Mutating a minibinder against exodeoxyribonuclease III

A phenylalanine on the target's last helix offers a binder a greasy patch beside a run of hydrophobic strands. The target is exodeoxyribonuclease III from Micrurus spixii, possibly a single domain of it, and the binder has 80 residues. Every structure is computed, and every effect comes from comparing predicted interfaces rather than from measurement.

Target: MGEELNVISININGLNSAKKRRKILGKLCKEKTDIISLQEIHIQKSDEKYLEYPKLGKLFTSPADKKKKKGIAVYIREEIKTKLVFVDPNGRILMLEIWLPHKKVLFAFIYAPNEKQQEFYKNLHEKIVEFEQKNVCIIGDFNAIMAYRRDYKGEKREKKRILPKACLEMFK

Starting binder: NGKEVEIEKGKDGIEPAVLVINSDDPDKPNVAFPPSRGPDPNDVYMLQIRIREVKDKDGERILKFKVSLDKLDPEDVSDD

Modelled complex:
């Protein structure tokens, strides 16, 4: 099959506003996407009903505590076979098995912290290895920073997003 | 290895961070990365990842990724 799976990831910085939910979810519905991952949703578990949007498909969440500015929401088109395999209690990791026509893929949807990143990526790596999947995709907010690339003389040449050091150390 | 990643430059000239991972090594997962924050922390970015199953020259099915990053219109993401 030549069909393409279209995945979108956005750190949305809050979805408590009904007007904001209407605008962005409506826009995403027009993008004809298969999987949508949103980070920093700021929606606690008791309010998950406000995230429901049938035109975007099945909803999976890693919710935050009431007053915390964390959380992940993932929408997946109904036709895609999926299985929820892990949700962390802190709104930072949500893992799904997703079936493509010929391959099963473990998706890890993340919202990385800005501190204690080594601990976060170590835990993520341990959780991923636990499932022993050959096809793993990590998508989300890696808390990547802008940095200048340097030439062999040490001069700054170009701004580029780079992975956090903790991520590179854990997965290299 | 079994995975291919193609990076597409966005309208703002910012490229996503990428880690290419061997599919046959469970300790080195496939990844596609959004920015967490840029030089302007108020901007909201959309990372798009398009994933296809393709056959390599040996007939082995592998995953191919196309990754791009675009800034969203502030009006679409405002709280009002």
């Amino acid at each position: 099959m030549g069909e393409e799976l279209n995945v979108i990831s956005i750190n949305i910085n809050g979805l408590n506003s009904a007007k904001k939910r209407r605008k962005i979810l409506g826009k995403l519905c027009k993008e004809k996407t298969d999987i949508i991952s949103l980070q920093e949703i700021h929606i606690q578990k008791s309010d998950e009903k406000y995230l429901e949007y049938p035109k975007l498909g099945k909803l999976f969440t890693s919710p935050a505590d009431k007053k915390k500015k964390k959380g992940i929401a993932v929408y997946i088109r109904e036709e895609i076979k999926t299985k929820l395999v892990f949700v962390d209690p802190n709104g930072r990791i949500l893992m799904l098995e997703i079936w493509l026509p010929h391959k099963k893929v473990l998706f890890a949807f993340i919202y990385a912290p800005n501190e204690k990143q080594q601990e976060f990526y170590k835990n993520l790596h341990e959780k991923i290895v636990e499932f022993e999947q050959k096809n793993v995709c990590i998508i989300g907010d890696f808390n990547a920073i802008m940095a200048y690339r340097r030439d062999y003389k040490g001069e700054k040449r170009e701004k580029k997003r780079i992975l956090p050091k903790a991520c590179l150390e854990m997965f290299k | 290895n079994g995975k291919e990643v193609e990076i597409e430059k966005g309208k703002d000239g910012i490229e996503p961070a990428v880690l290419v991972i061997n599919s046959d090594d469970p300790d080195k997962p496939n990844v596609a990365f959004p920015p967490s924050r840029g030089p302007d922390p108020n901007d909201v970015y959309m990372l798009q990842i398009r994933i296809r199953e393709v056959k390599d020259k040996d007939g082995e099915r592998i995953l191919k990724f196309k990754v791009s990053l675009d800034k969203l219109d502030p009006e679409d993401v405002s709280d009002d």

The binder begins with its fourth strand paired along target Leu5, Val7 and Ser9, its third strand near target Val136 to Gly140, and an acidic tail against target Lys20, Lys23 and Lys27. Mutations are always in the binder, each round builds on the running best, and ties are not kept.

Here's what Ser36→Thr does in round 1: predicted affinity stays about level. The loop serine touches target Asn143 and hydrogen-bonds to the Ala144 backbone, while threonine only grazes Arg161. Those contacts seem dispensable in this pose.

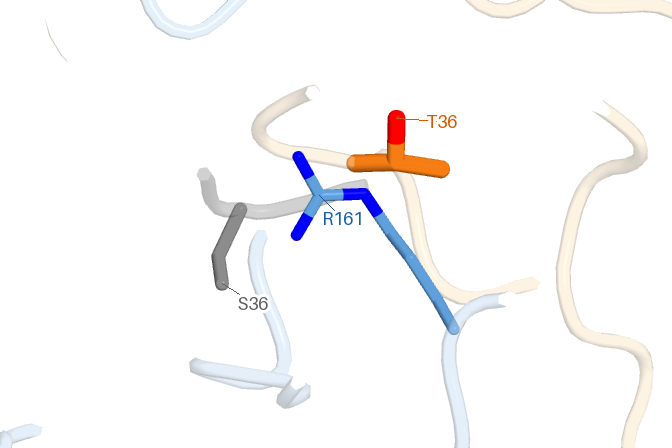
Ser36→Thr near target Arg161, with the old binder laid onto the new pose, the old side chain gray, the new orange and target residues blue. Dashes in these pictures mark polar contacts in a single prediction; the description keeps to bonds found in a majority of the models.

In round 2, Glu75→Trp seems to do nothing for modelled binding. This tail position bonds to target Lys23 through its backbone, which tryptophan does equally well.

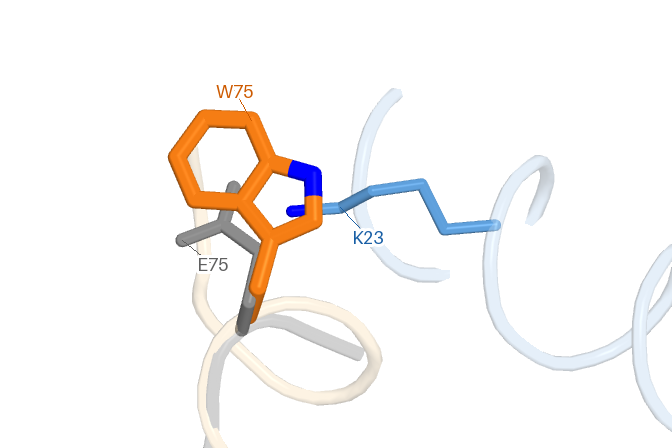
Glu75→Trp beside target Lys23.

Round 3 evaluates Val31→Tyr + Pro35→Glu, and the prediction is strongly favorable, giving a new running best. Both sit in the third strand. Valine touches target Ile138, and tyrosine extends to Val136 and Phe171. Proline rests on target Arg161, whereas glutamate lies against Asp141, Phe142 and Ala144 and bonds to the Phe142 and Ala144 backbones. Better hydrophobic coverage and new hydrogen bonds plausibly outweigh the nearby negative charge of Asp141, though neither mutation is isolated.

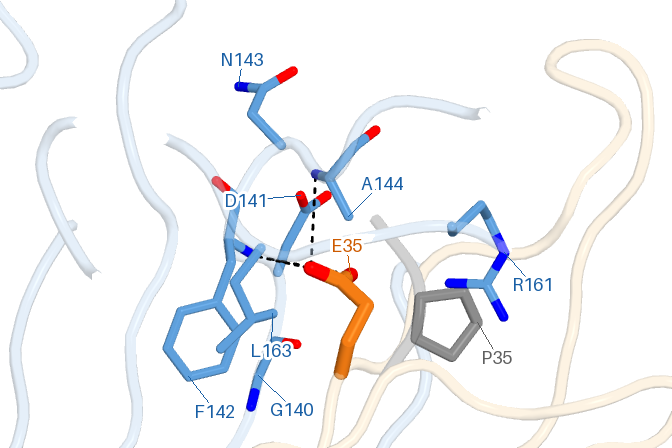
Pro35→Glu by target Gly140 to Ala144 and Arg161, with the old binder laid onto the new pose.

In round 4, Glu15→Leu + Tyr31→Trp + Gln48→Ala lowers predicted affinity and is dropped. Tryptophan reaches further, to target His125 and Ile128, but leucine gives up the loop glutamate's salt bridge to target Lys160 and backbone bond to Arg161. Position 48 is peripheral either way. The lost polar contacts or the larger ring could be responsible.

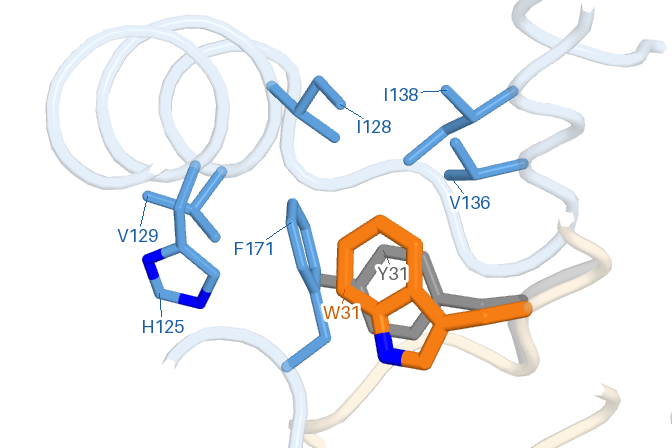
Tyr31→Trp among target His125, Ile128, Val136, Ile138 and Phe171.

Pro39→Gln, in round 5, seems to hurt modelled binding and is discarded. Both residues merely brush target Met146, but binder Pro34 loses its backbone bond to target Gly140. Proline's stiffness may help position the preceding strand.

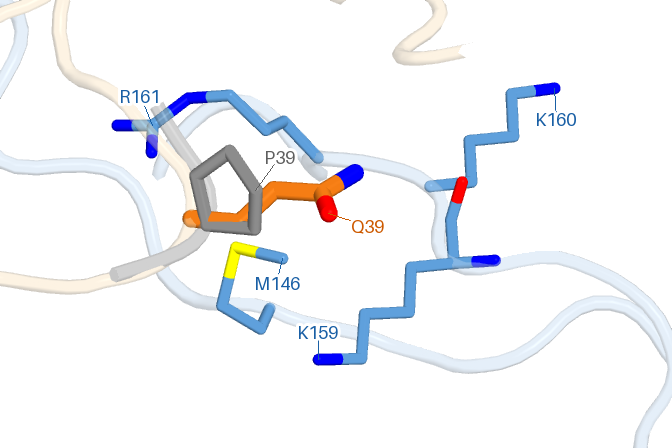
Pro39→Gln near target Met146 and Arg161.

For Glu35→Lys + Asp79→Tyr in round 6, the computed call is strongly unfavorable, and the running best stands. Lysine abandons the bonds to target Phe142 and Ala144 and touches Arg161 instead. In the tail, tyrosine loses the salt bridge to target Lys20 and the backbone bond to Ser17. Lysine might be expected to suit target Asp141, but the result hints that glutamate's hydrogen bonds matter more, although the tail may share the blame.

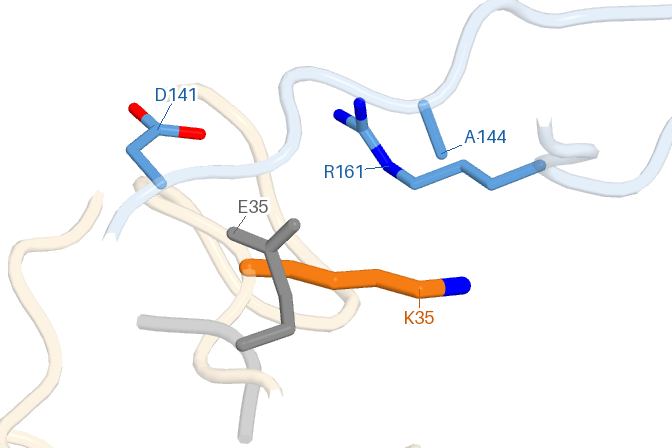
Glu35→Lys near target Asp141, Ala144 and Arg161, with the old binder laid onto the new pose.

Round 7 brings Ile51→Trp + Asp76→Val, which lowers predicted affinity and is not kept. Tryptophan preserves the fourth strand's contacts with target Leu5 and Phe107 and adds Leu100 and Cys137. Valine trades the tail's salt bridge with target Lys27 for nonpolar contact with Ile24 and Lys27. Backbone bonds to target Lys134 and Arg161 also vanish, so crowding or the missing charge may be the cost.

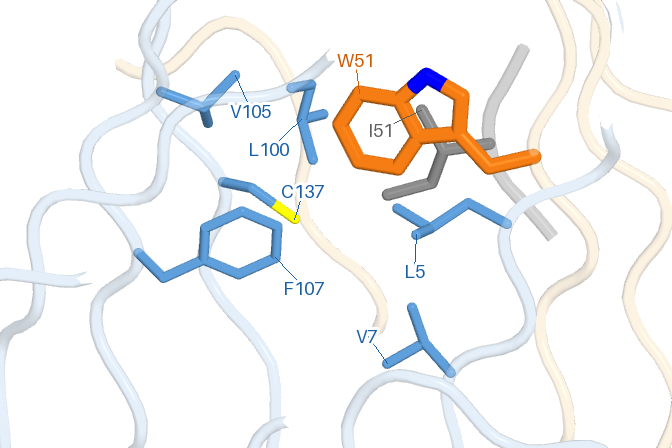
Ile51→Trp among target Leu5, Leu100, Phe107 and Cys137.

The Leu63→Phe change in round 8 appears to weaken modelled binding and is rejected. Leucine, in the fifth strand, lies against target Lys103 and Asn135, while the ring shifts toward Leu100 and Val105. Binder Ala32 loses its backbone pairing with target Val136, suggesting that the bulk disturbs the third strand.

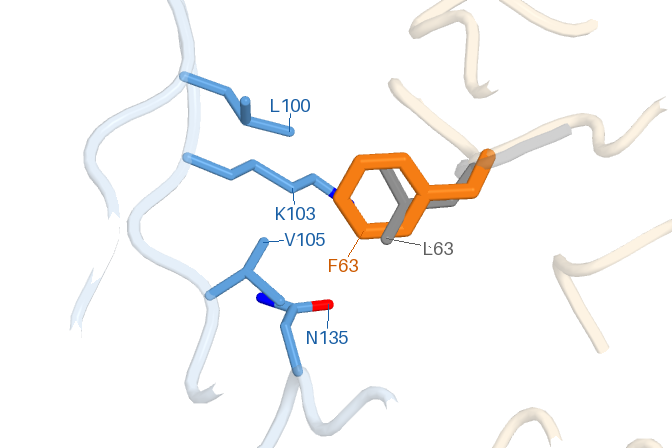
Leu63→Phe among target Leu100, Lys103, Val105 and Asn135.

Round 9 tests Pro34→Ile, and the predicted effect is favorable, so it joins the running best. Proline touches target Cys137 and Ile139 and pairs with Gly140. Isoleucine pairs with Ile138 as well, probably because it has the backbone NH that proline lacks.

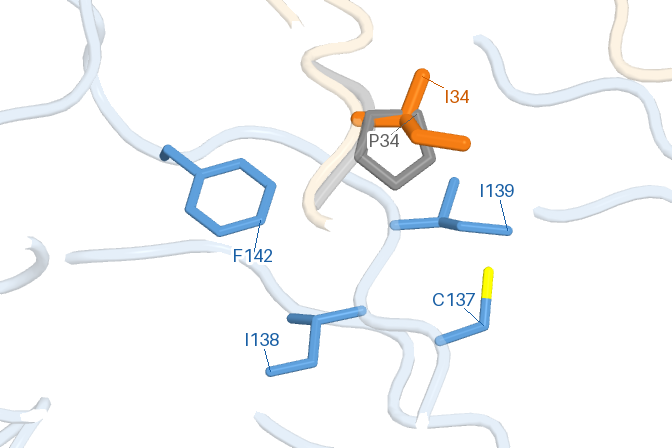
Pro34→Ile beside target Cys137, Ile138 and Ile139.

In round 10, Ile34→Asn + Val44→Ile + Arg50→Phe leaves predicted affinity about unchanged. Asparagine keeps the pairing with target Ile138 and Gly140, consistent with the backbone being what counts. Loop position 44 still touches target Ile12, and phenylalanine adds target Asn6 to the existing Glu4 contact without evident benefit.

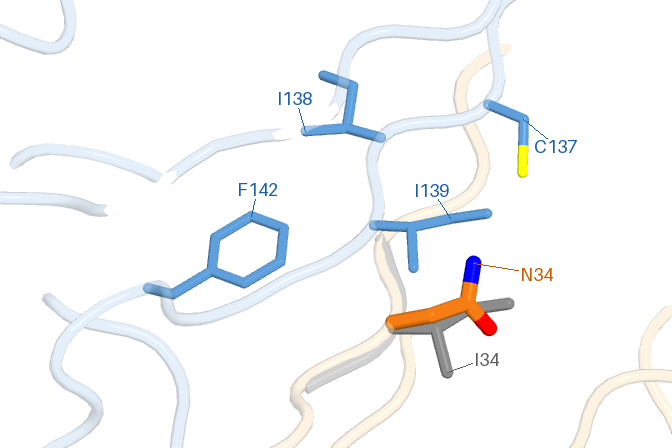
Ile34→Asn beside target Ile138 and Ile139.

Lys3→Phe + Leu19→Ala + Ser36→Thr, in round 11, seems to help modelled binding and becomes the running best. In the first strand, phenylalanine replaces a hydrogen bond to target Asn135 with packing against Asn135 and Val136. Alanine, in the second, largely withdraws from target Leu163, while binder Phe33 gains contact with Leu168. Position 36 now faces target Ser9 and Gly140, unlike in round 1, and threonine keeps serine's bonds there while adding Ile10. Tighter nonpolar packing may explain the gain, but no single mutation can claim it.

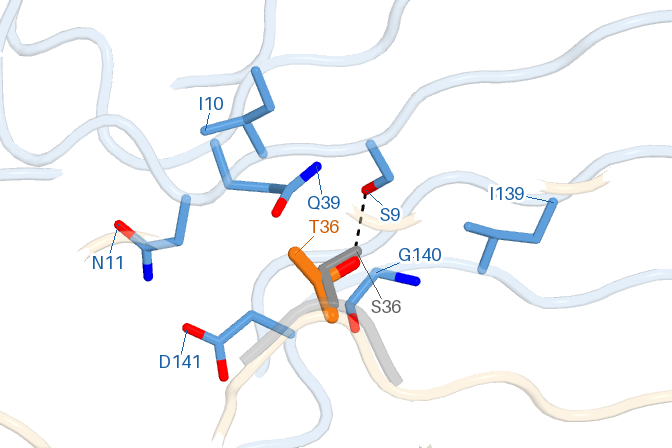
Ser36→Thr among target Ser9, Ile10 and Gly140.

For Gln48→Met + Arg50→Phe + Glu75→Gln in round 12, the computed call is neutral. Position 48 still only skims target Val7, Ile8 and Glu31, phenylalanine again adds Asn6, and position 75 keeps its backbone bond to Lys23. These side chains appear to contribute little.

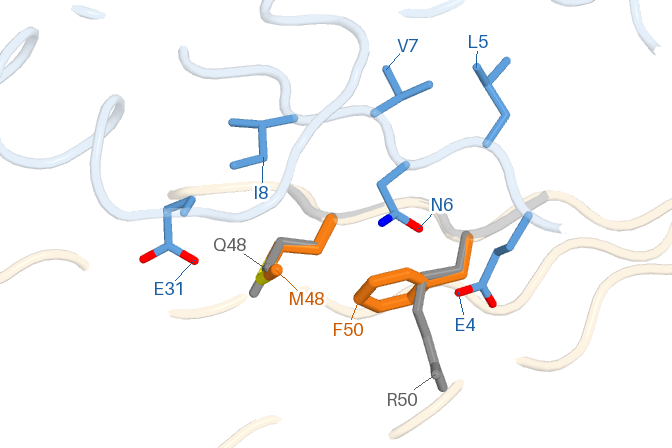
Arg50→Phe and Gln48→Met near target Glu4, Asn6, Val7, Ile8 and Glu31.

Here's what Ile34→Leu does in round 13: predicted affinity holds. Leucine makes the same backbone bonds to target Ile138 and Gly140 and the same contact with Ile139, so side-chain branching seems unimportant.

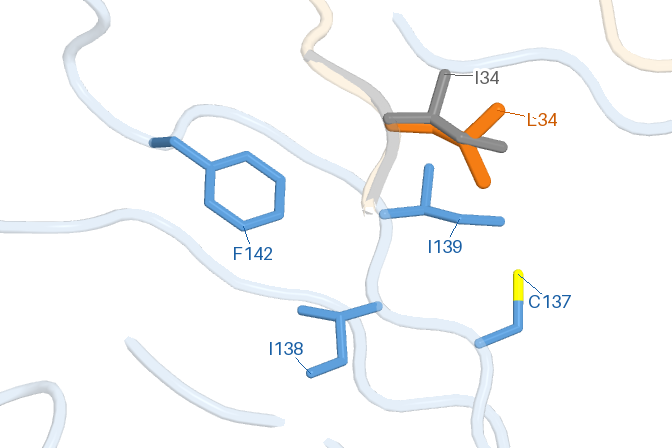
Ile34→Leu beside target Ile138 and Ile139.

Gly2→Ser + Arg37→Val, in round 14, seems to make no difference to modelled binding. Position 2 loses only a faint touch on target Asn135. Loop valine still lies against target Asp141 and Arg161, shedding both a salt bridge to the former and repulsion from the latter, which may cancel.

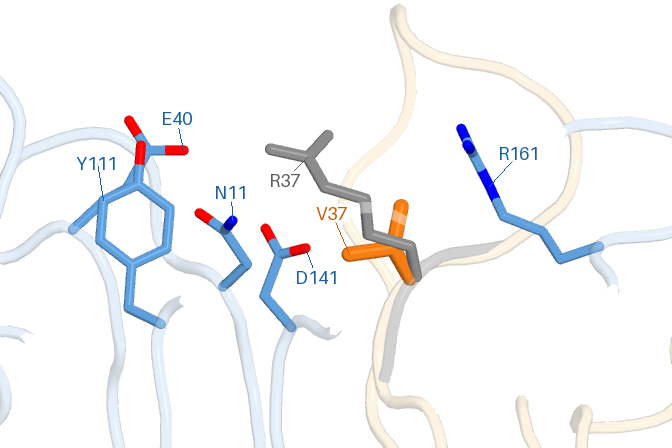
Arg37→Val near target Asp141 and Arg161.

Round 15 evaluates Arg50→Glu + Asp79→Asn, and the prediction is neutral. Glutamate puts like charge beside target Glu4, perhaps offset by a new salt bridge from binder Arg52. Asparagine exchanges contacts with target Ser17 for hydrogen bonds to Asn13 and Lys20, so position 79 apparently need not be charged.

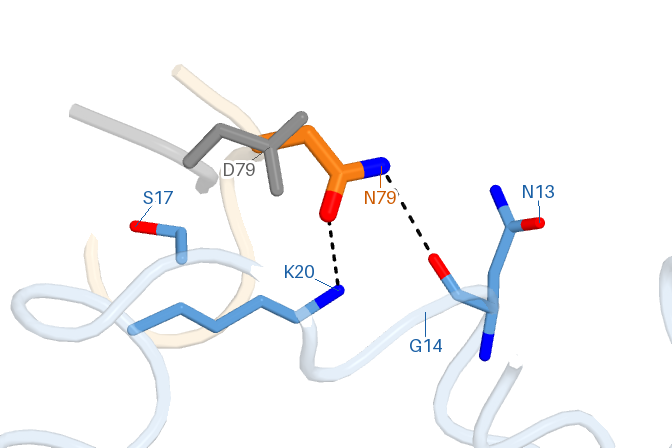
Asp79→Asn near target Asn13, Ser17 and Lys20.

In round 16, Ile49→Met + Phe65→Met keeps predicted affinity about the same. Position 49 retains its backbone pairing with target Val7, while its side chain moves from Ile139 to Val7 and Cys137. That may compensate for fifth-strand position 65 letting go of target Cys137.

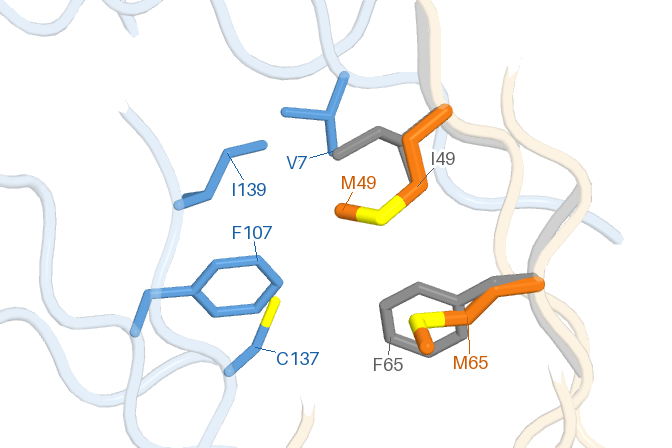
Ile49→Met and Phe65→Met near target Val7, Cys137 and Ile139.

Tyr31→Ile + Ser78→Thr, in round 17, appears to leave modelled binding where it is. Isoleucine covers target Val136 and Phe171 as tyrosine does, and adds Ile138, suggesting that a ring is optional. Threonine loses the tail serine's bonds to target Lys23 at no apparent net cost.

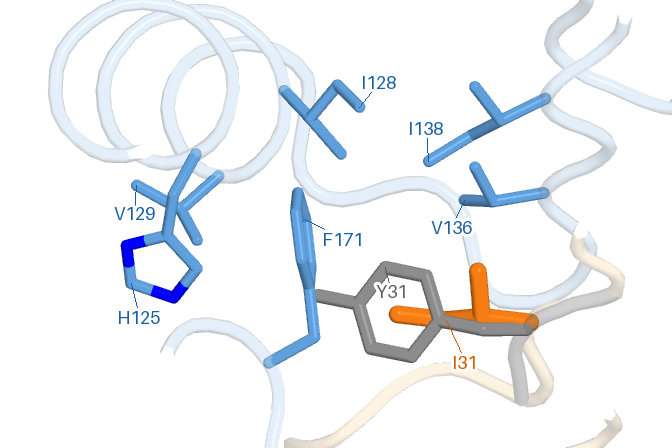
Tyr31→Ile among target Val136, Ile138 and Phe171.

The overall best is the round 11 design, carrying Lys3→Phe + Leu19→Ala + Val31→Tyr + Pro34→Ile + Pro35→Glu + Ser36→Thr. Its interface is confidently modelled, and it is predicted to bind far better than the start.

Final binder: NGFEVEIEKGKDGIEPAVAVINSDDPDKPNYAFIETRGPDPNDVYMLQIRIREVKDKDGERILKFKVSLDKLDPEDVSDD

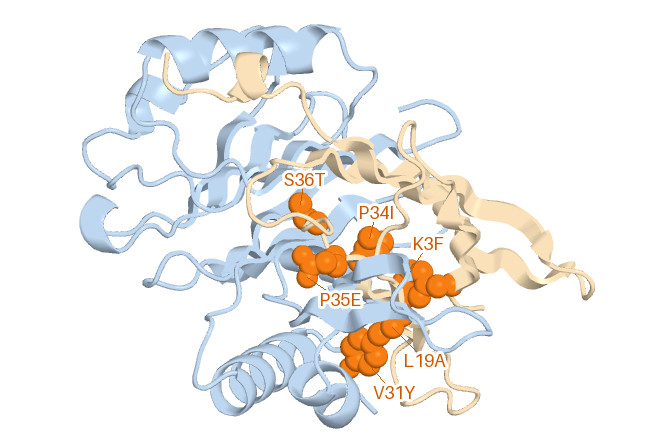
The final complex, with the target pale blue, the binder pale orange and side chains that differ from the start as orange spheres.

The predictions favor a binder that pairs backbones along two target strands: binder positions 30 to 36 with target Lys134 to Gly140, and binder 47, 49 and 51 with target Ser9, Val7 and Leu5. Position 34 seems to need a backbone NH more than any particular side chain, so proline is best avoided there, although it is preferred over glutamine at 39. Tyrosine or isoleucine at 31, together with binder Phe33, covers the hydrophobic patch around target Phe171. Glutamate at 35 is favored for bonding to the target Phe142 backbone, and the best design also has phenylalanine at 3, alanine at 19 and threonine at 36, none isolated as a cause of improvement.

Binder positions 37, 50 and 75 look tolerant. The predictions argue against phenylalanine at 63 and, less certainly because they come in combinations, against tryptophan at 31 or 51, lysine at 35, and hydrophobic replacements for the acidic residues at 15, 76 and 79 that face the target's lysines.